A minibinder against Pseudoglutamicibacter glycerophosphodiester phosphodiesterase

The surface covered by this 78-residue minibinder consisted of the edge of a β-strand, the helices beside it and their adjoining loops, all on a glycerophosphodiester phosphodiesterase from Pseudoglutamicibacter. The target sequence may represent just one domain of the enzyme. All structures were computed, so every effect on binding described here is a prediction, not a measurement.

Target sequence: MPRIFAHRGSSGRYAENTRAAFMQAICDGADGLECDVRLTADGEVVVHHDEKLGRTSNGEGAVSDWSLAELRKLDFSSWKTSSWPAEYGGAGEQLLTLSELLEIAAAAGRPIELAVEVKHTPAHNPELDDAVVEILTTHPS

Starting binder sequence: DEAEFYRQRRRLERRLARRGRLRPDRDGRFVFEVGSGNRPIWIAIFPFEVYRDDDGRWRLRILIVVFNNRDDLRRYLR

A model of the two together, with the target as the first chain:
């Protein structure tokens, strides 16, 4: 079916895979969102394309070596832009978990399609698969 | 490799079937009601897709639709 999917959100305007990029894509009327997911060191599922930090953040090393709490202290936006509308959250809110992206989609006021690309680089990791399915079927808390 | 991603797809689809209270519909979709704070969220999950991206890497794509009310869900599933 021909639909408009925002690849990593409105990534031409805001930093890819961030709160601002996805909220802007929804405001622009995208039919769906595309995101990339990876596991953190403490088993959280975050929205991030590259295996390693750096290209899209001020961090270094593999995403899988950092806890969610540590990742939230990094800057995922300045490589692309220094500002976005205040309603799209502060700098510390730009990194998303998959659960947070689901909440953004649920709040859109219309059905939102979400294409979740499960990143197994460098090797297949069944723990990521299981964590994604758990989130999509039970949504904790 | 490609075979690994198809094994992954099969394993995950079996897990969805075990967690669902009903069999998938005619289009192979599973529907889950999930808790999210004070408001329910409904997720329709399509059969998983294994594909090769533009960089030549094998990927698993999971397509879902997220709803915040039953009427939109019912219209979508018709």
């Amino acid at each position: 079916m021909p639909r408009i999917f925002a690849h990593r959100g409105s990534s031409g305007r805001y930093a890819e895979n961030t709160r601002a990029a996805f909220m802007q894509a929804i405001c622009d009327g995208a039919d769906g969102l595309e995101c990339d997911v990876r596991l953190t060191a403490d088993g959280e599922v975050v929205v991030h394309h590259d295996e390693k930090l750096g290209r899209t953040s001020n961090g270094e090393g593999a995403v899988s070596d950092w806890s969610l709490a540590e990742l939230r202290k990094l800057d995922f936006s300045s490589w692309k832009t220094s500002s976005w509308p205040a309603e799209y959250g502060g700098a510390g809110e730009q990194l998303l978990t998959l659960s947070e992206l689901l909440e953004i989609a649920a709040a859109a006021g219309r059905p939102i399609e979400l294409a979740v690309e499960v990143k197994h680089t460098p090797a297949h990791n069944p723990e990521l698969d299981d964590a994604v399915v758990e989130i999509l079927t039970t949504h904790p808390s | 490799d490609e075979a690994e991603f198809y094994r992954q797809r099969r394993r995950l689809e079996r897990r969805l079937a075990r967690r669902g209270r009903l069999r998938p519909d005619r289009d192979g979709r599973f529907v889950f009601e999930v808790g999210s704070g004070n408001r329910p969220i409904w997720i329709a999950i399509f059969p998983f897709e294994v594909y090769r991206d533009d960089d030549g890497r094998w990927r698993l794509r999971i397509l879902i639709v997220v709803f915040n009310n039953r009427d939109d869900l019912r219209r979508y599933l018709r």

In the starting model, the binder's fourth strand ran along target residues Ile112 to Val118, joined to them by backbone hydrogen bonds. Its first helix faced the target helix bearing Asp129, Asp130 and Val133, while its first two strands reached target Leu102, Ala106, Leu136 and Thr137. Each variant was made from, and compared with, the best design up to that point, called the template. All edits were to the binder.

1. Gln8Phe/Phe67Tyr/Tyr76Val gave a large predicted loss. In the binder's first helix, Gln8 had hydrogen-bonded to target Asp129 and rested against His124; phenylalanine, which has no polar group, kept only the histidine contact. Tyr67 met target Pro111 as Phe67 had, and Val76 lost a marginal contact with target Glu113. The missing hydrogen bond may have mattered, but the three effects could not be separated. The starting design remained the template.

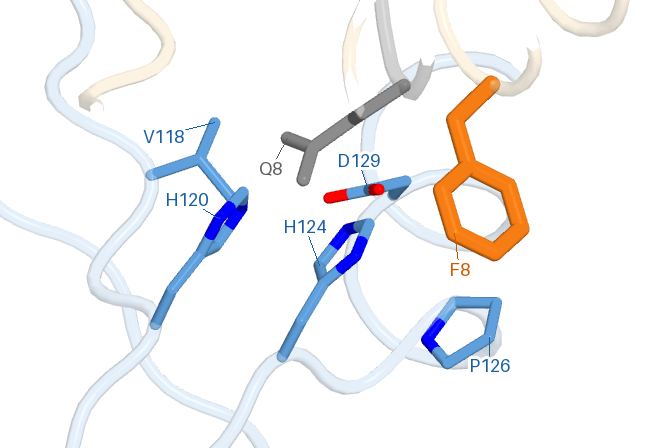
Gln8Phe near target His124 and Asp129, with the old side chain in gray, the new one in orange and target residues in blue. Here and below, any dashes link polar atoms that lie close in one sampled model; the description keeps to bonds found in a majority of the models.

2. Arg61Leu was predicted to be neutral and was not adopted. On the binder's fourth strand, Arg61 had touched target Ala115 and formed a salt bridge with Glu117. Leucine gave up the charge but lay against both residues, and binder Leu60 gained contact with target Val118. Either the salt bridge was worth little or the added packing made up for it.

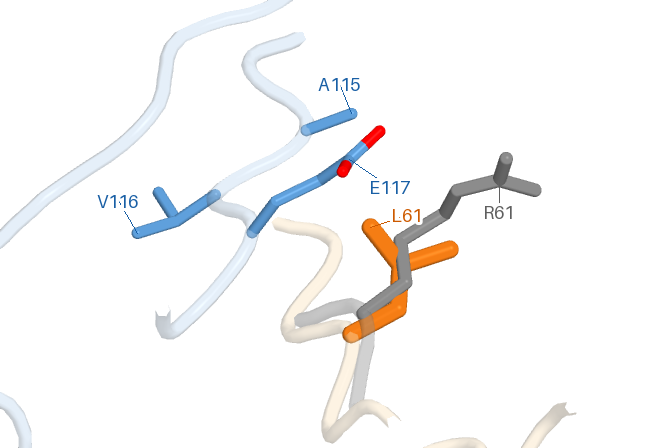
Arg61Leu beside target Ala115, Val116 and Glu117.

3. With Leu60Tyr, predicted affinity was lower. Leu60, on the same strand, had made a backbone hydrogen bond with target Val118. The tyrosine lost that bond and formed one with target Asp129, while binder Gln8 lost its hold on Asp129 and binder Glu4 its packing against target His124. The larger ring may have disturbed both the strand pairing and the nearby helix, so leucine stayed.

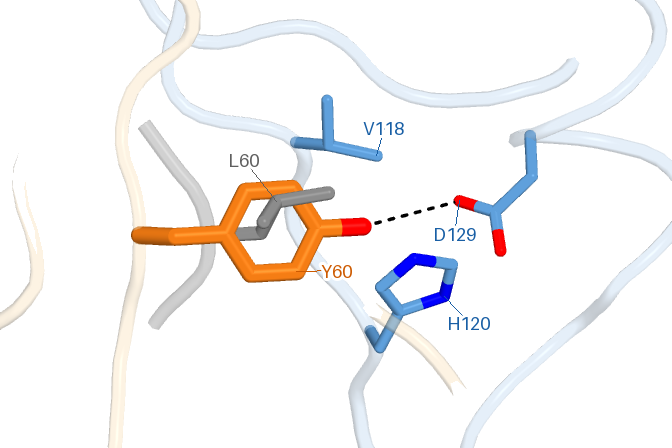
Leu60Tyr among target Val118, His120 and Asp129.

4. Leu12Met/Val65Lys produced a predicted gain and became the template. In the first helix, the longer, flexible methionine kept leucine's contacts with target Asp129 and Val133 and also reached Val132. On the fourth strand, Val65 had merely rested against target Glu113, whereas lysine formed a salt bridge with it and touched Pro111, though it also came near the like charge of target Arg3. Elsewhere, binder Arg15 lost its salt bridge to target Glu134. Both edits made chemical sense, but neither was tested alone.

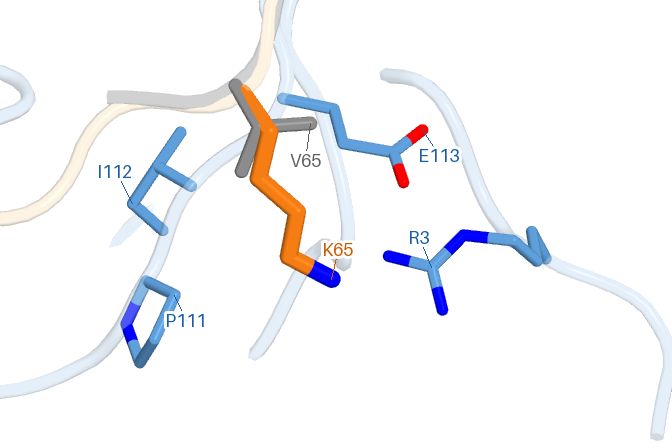
Val65Lys with target Arg3, Pro111 and Glu113.

5. Phe67Tyr, now by itself, was predicted to weaken binding and was dropped. Either ring, at the end of the fourth strand, lay against target Pro111, and binder Glu33 even gained contact with target His139. The contacts did not explain the loss.

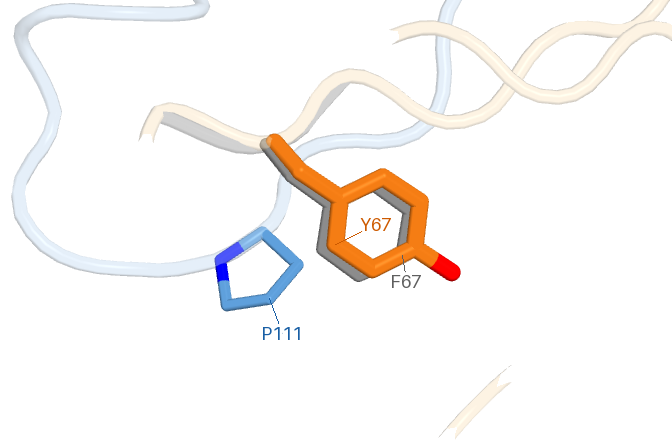
Phe67Tyr next to target Pro111.

6. Arg11Phe/Arg61Met was less likely to bind, by the model. Position 11 in the first helix traded a salt bridge with target Asp130 for ring contacts with Pro126 and Asp129. Met61 extended from target Ala115 to Val116 and Glu117, while hydrogen bonds from binder Tyr51 to target Glu117 and from binder Asn68 to target Ala106 disappeared. Since position 61 had earlier tolerated leucine, Arg11Phe was the likelier cause, though this variant could not establish that. Neither edit was kept.

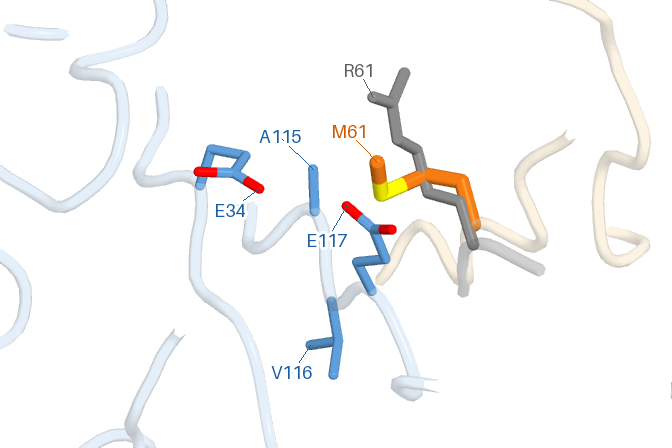
Arg61Met alongside target Ala115, Val116 and Glu117.

7. Val34Phe/Arg59Tyr/Val66Ile was predicted to be deleterious, leaving the template unchanged. On the first strand, Val34 had touched target Leu136, Thr137 and Thr138, of which phenylalanine retained only Thr138. Tyr59 stayed against target Glu117 but could not form a salt bridge. Ile66 kept the backbone bond to target Ile112 and the contact with Ala106 but lost Ala105 and Leu114. The larger side chains at 34 and 66 may have fitted less well, although no single edit could be blamed.

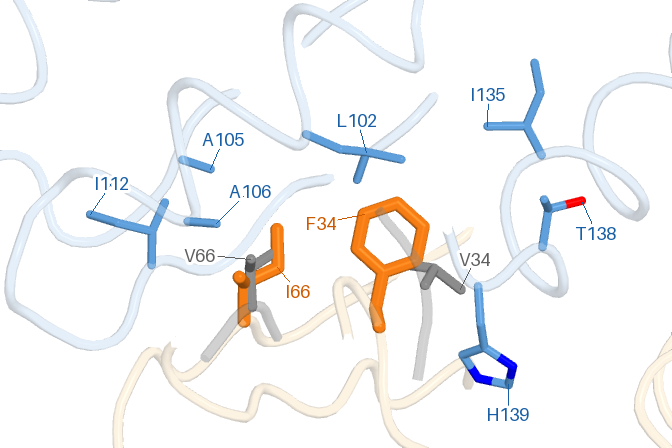
Val66Ile and Val34Phe, with target residues including Ala105, Ala106, Ile112 and Thr138.

8. Predicted affinity was far lower for Val34Gln/Ile62Asn/Leu63Trp, which was discarded. Gln34 left target Leu136 and Thr137, instead hydrogen-bonding to the Thr138 backbone and touching His139. On the fourth strand, Asn62 kept its backbone bond to target Val116 but no longer touched Val118, and Trp63 lay against target Phe5 and Ala115. Binder Ile43 also lost target Leu136. Polar amides beside a largely nonpolar surface were a plausible cost, but the bulky tryptophan could also have contributed.

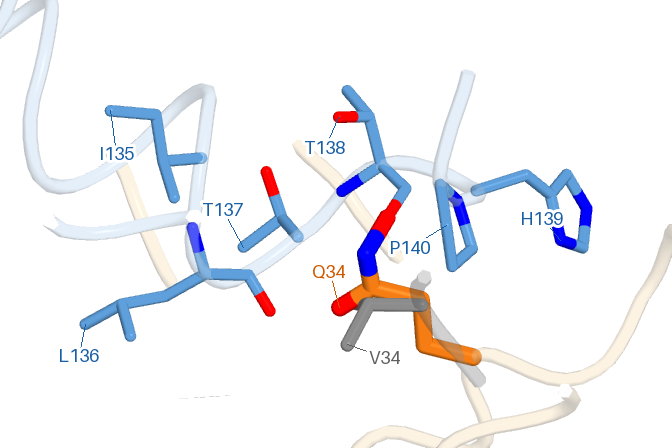
Val34Gln near target Leu136, Thr137, Thr138 and His139.

9. Gln8Arg was predicted to strengthen binding and was carried into the template. Glutamine had hydrogen-bonded to target His120 and Asp129. Arginine formed a salt bridge with Asp129 and hydrogen bonds to the backbone of target Val118 and Lys119, while binder Arg11 gained contact with target Pro126. A long side chain with a positively charged, hydrogen-donating tip appeared well suited to a site offering both a carboxylate and backbone carbonyls.

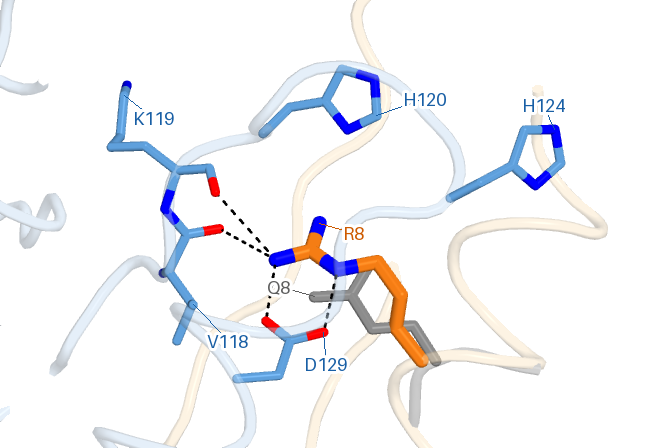
Gln8Arg with target Val118, Lys119, His120 and Asp129.

10. Arg11Phe alone gave a predicted loss, so arginine was retained. Arg11 had lain against target Pro126 and paired with Asp130, whereas phenylalanine only grazed Asp130. New contacts between binder Arg8 and target His124 did not compensate. Together with variant 6, this suggested that an aromatic ring was a poor substitute for a positive charge facing this acidic stretch.

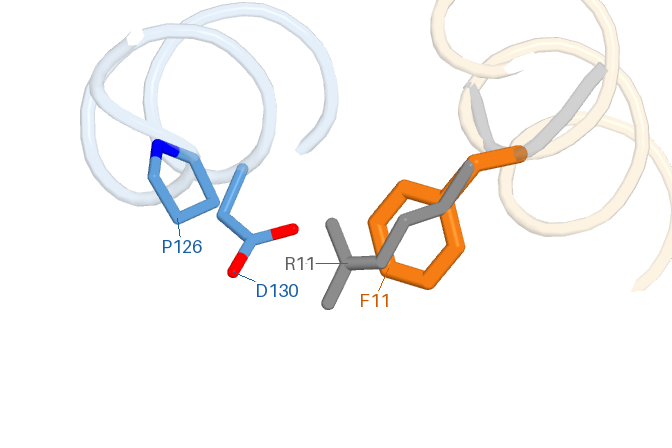
Arg11Phe beside target Pro126 and Asp130.

11. Phe5Asp/Leu63Met was predicted to weaken binding and was set aside. The binder's Phe5, in the first helix, had rested against target His120, which the short, charged aspartate hardly reached. Met63 preserved leucine's contacts with the target's own Phe5 and Ala115, and binder Arg11 lost target Pro126. Removal of the aromatic contact was the more evident explanation, but it was not isolated.

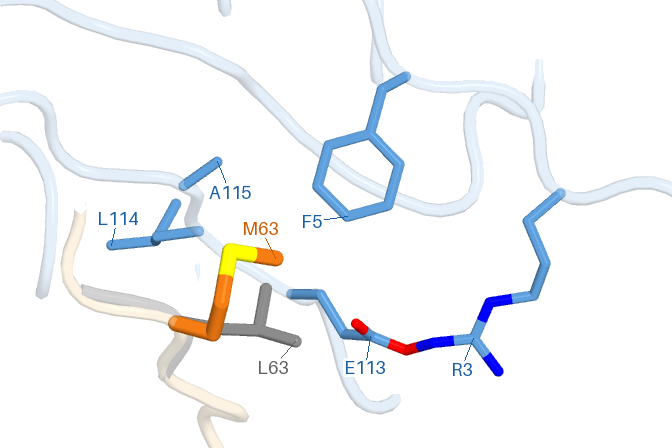
Leu63Met with target Phe5, Leu114 and Ala115.

12. Arg15Leu left predicted affinity about the same and was not carried forward. This first-helix position exchanged a salt bridge with target Asp130 for a nonpolar contact with Val133. Binder Tyr51 regained its hydrogen bond to target Glu117, and binder Ser36 lost one to target Glu103. With an acidic and a hydrophobic neighbour both in reach, position 15 seemed able to use either chemistry.

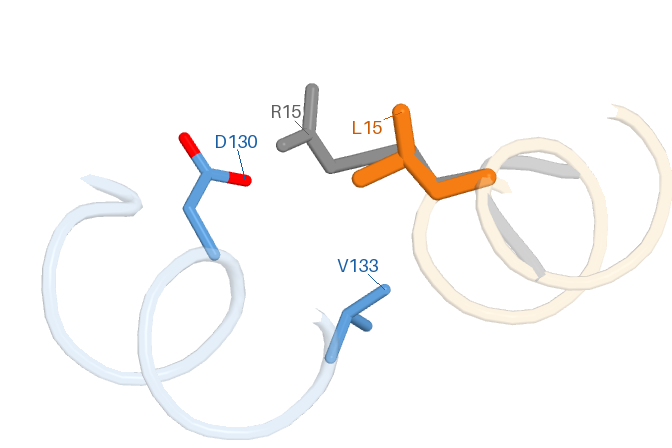
Arg15Leu near target Asp130 and Val133.

13. Ile41Tyr/Val66Asp brought a large predicted loss, and the model could no longer place the binder reliably. In the template, which was retained, Ile41 on the second strand touched target Leu102, Glu103 and Ala106. Val66 sat against target Ala105, Ala106 and Leu114 and made a backbone bond to Ile112. Burying a carboxylate there would probably be costly, and tyrosine may have crowded the helix, but without a dependable structure both ideas remained conjecture.

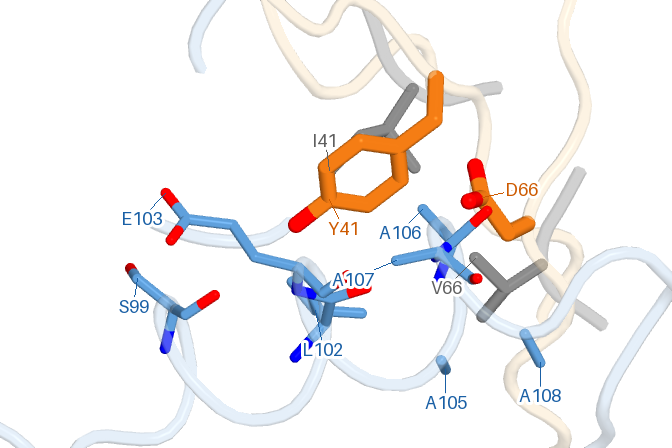
Val66Asp and Ile41Tyr, with the variant overlaid on the template's pose, near target Leu102, Glu103, Ala105 and Ala106.

14. Arg59Lys was predicted to be neutral, and the template stood. Near the start of the fourth strand, lysine reproduced arginine's packing and salt bridge with target Glu117, as well as its closeness to the positive Lys119. The two basic side chains appeared interchangeable here.

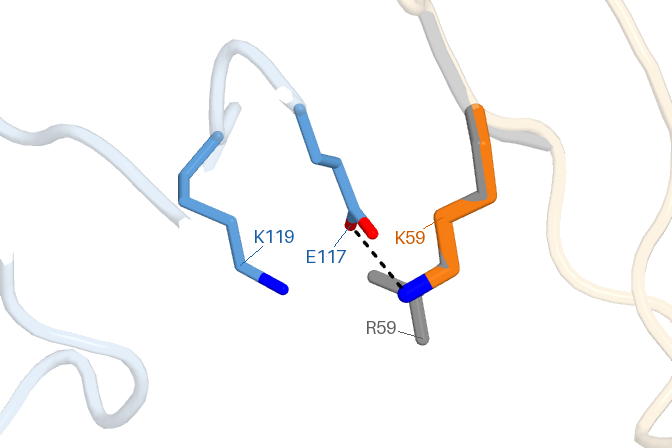
Arg59Lys with target Glu117 and Lys119.

15. Gly37Ala/Arg59Lys/Ile62Val was more likely to bind, by the model, and all three edits entered the template. In a binder loop, Ala37 brushed target Pro140, where glycine had made no lasting contact. Lys59 behaved as before. Val62 kept the backbone bond to target Val116 but lost contact with Val118, while binder Ile64 gained contact with target Leu114. Because Arg59Lys alone had been neutral, the gain probably involved the other edits. Alanine may have stiffened the loop, or valine let the strand settle, but the contacts gave no clear answer.

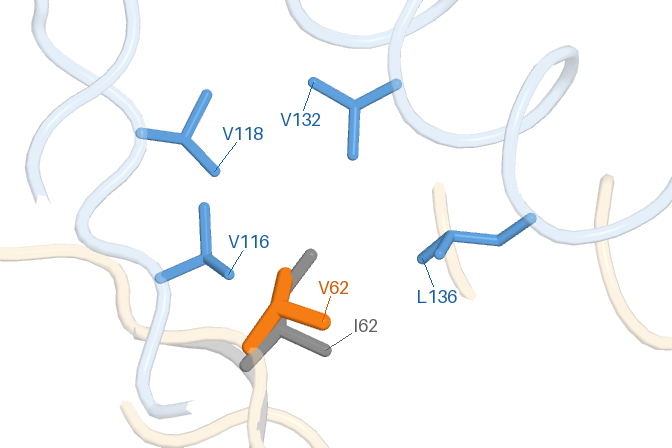
Ile62Val among target Val116, Val118, Val132 and Leu136.

16. Phe67Tyr was again predicted to be deleterious and was not kept. The ring still lay against target Pro111; binder Val34 gained contact with target Thr138, and binder Glu33 lost a hydrogen bond to target His139. The repeated result suggested that the added hydroxyl was unwelcome, although its contacts did not show why.

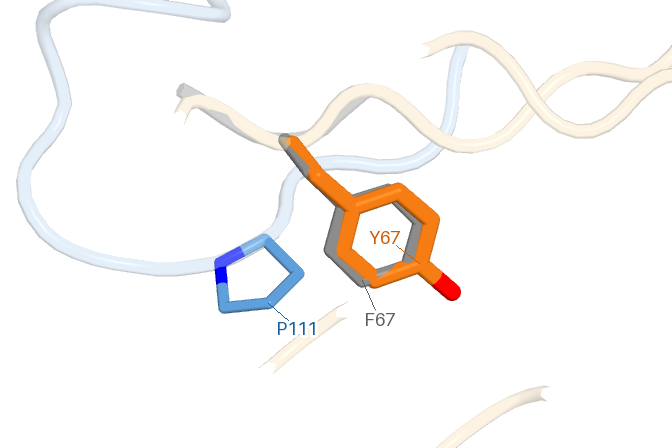
Phe67Tyr beside target Pro111.

The best design was variant 15, which differed from the start by Gln8Arg/Leu12Met/Gly37Ala/Arg59Lys/Ile62Val/Val65Lys. Its predicted affinity was far higher than that of the starting design, and its interface was modelled with confidence.

Final binder sequence: DEAEFYRRRRRMERRLARRGRLRPDRDGRFVFEVGSANRPIWIAIFPFEVYRDDDGRWKLRVLIKVFNNRDDLRRYLR

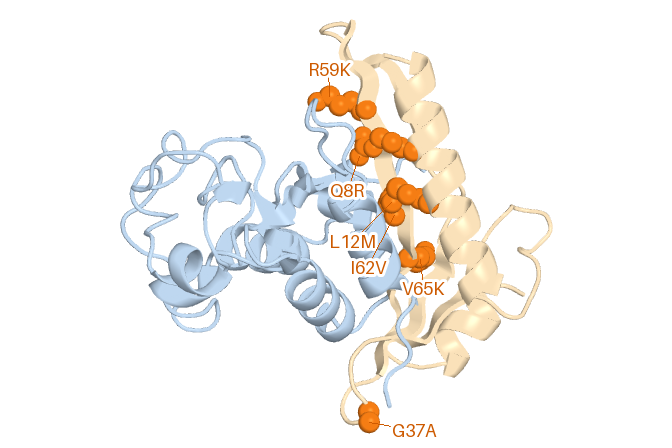
The whole final complex, with the target in pale blue, the binder in pale orange and side chains that differ from the start as orange spheres.

Overall, the predictions favored a binder that paired its strand with the target's, through backbone bonds from positions 60, 62, 64 and 66 to target Val118, Val116, Leu114 and Ile112. Aliphatic side chains at these positions and at binder 34, 41 and 43 accompanied that pairing, several of them covering target Leu102, Ala106, Leu114 and Leu136. On the first helix, the predictions favored arginine at 8 and 11, facing target Asp129 and Asp130. Met12 against target Val132 and Val133 and Lys65 against target Glu113 were supported as a pair, as were Ala37 and Val62 alongside Lys59. Position 15 accepted arginine or leucine, as did 61, and 59 accepted either arginine or lysine.

The clearest edits to avoid, by the model, were phenylalanine at 11 and tyrosine at 60 or 67. On evidence from combined edits only, the predictions also disfavored removing the binder's Phe5 from target His120 and placing bulkier, polar or charged side chains at binder positions 34, 41, 62 and 66.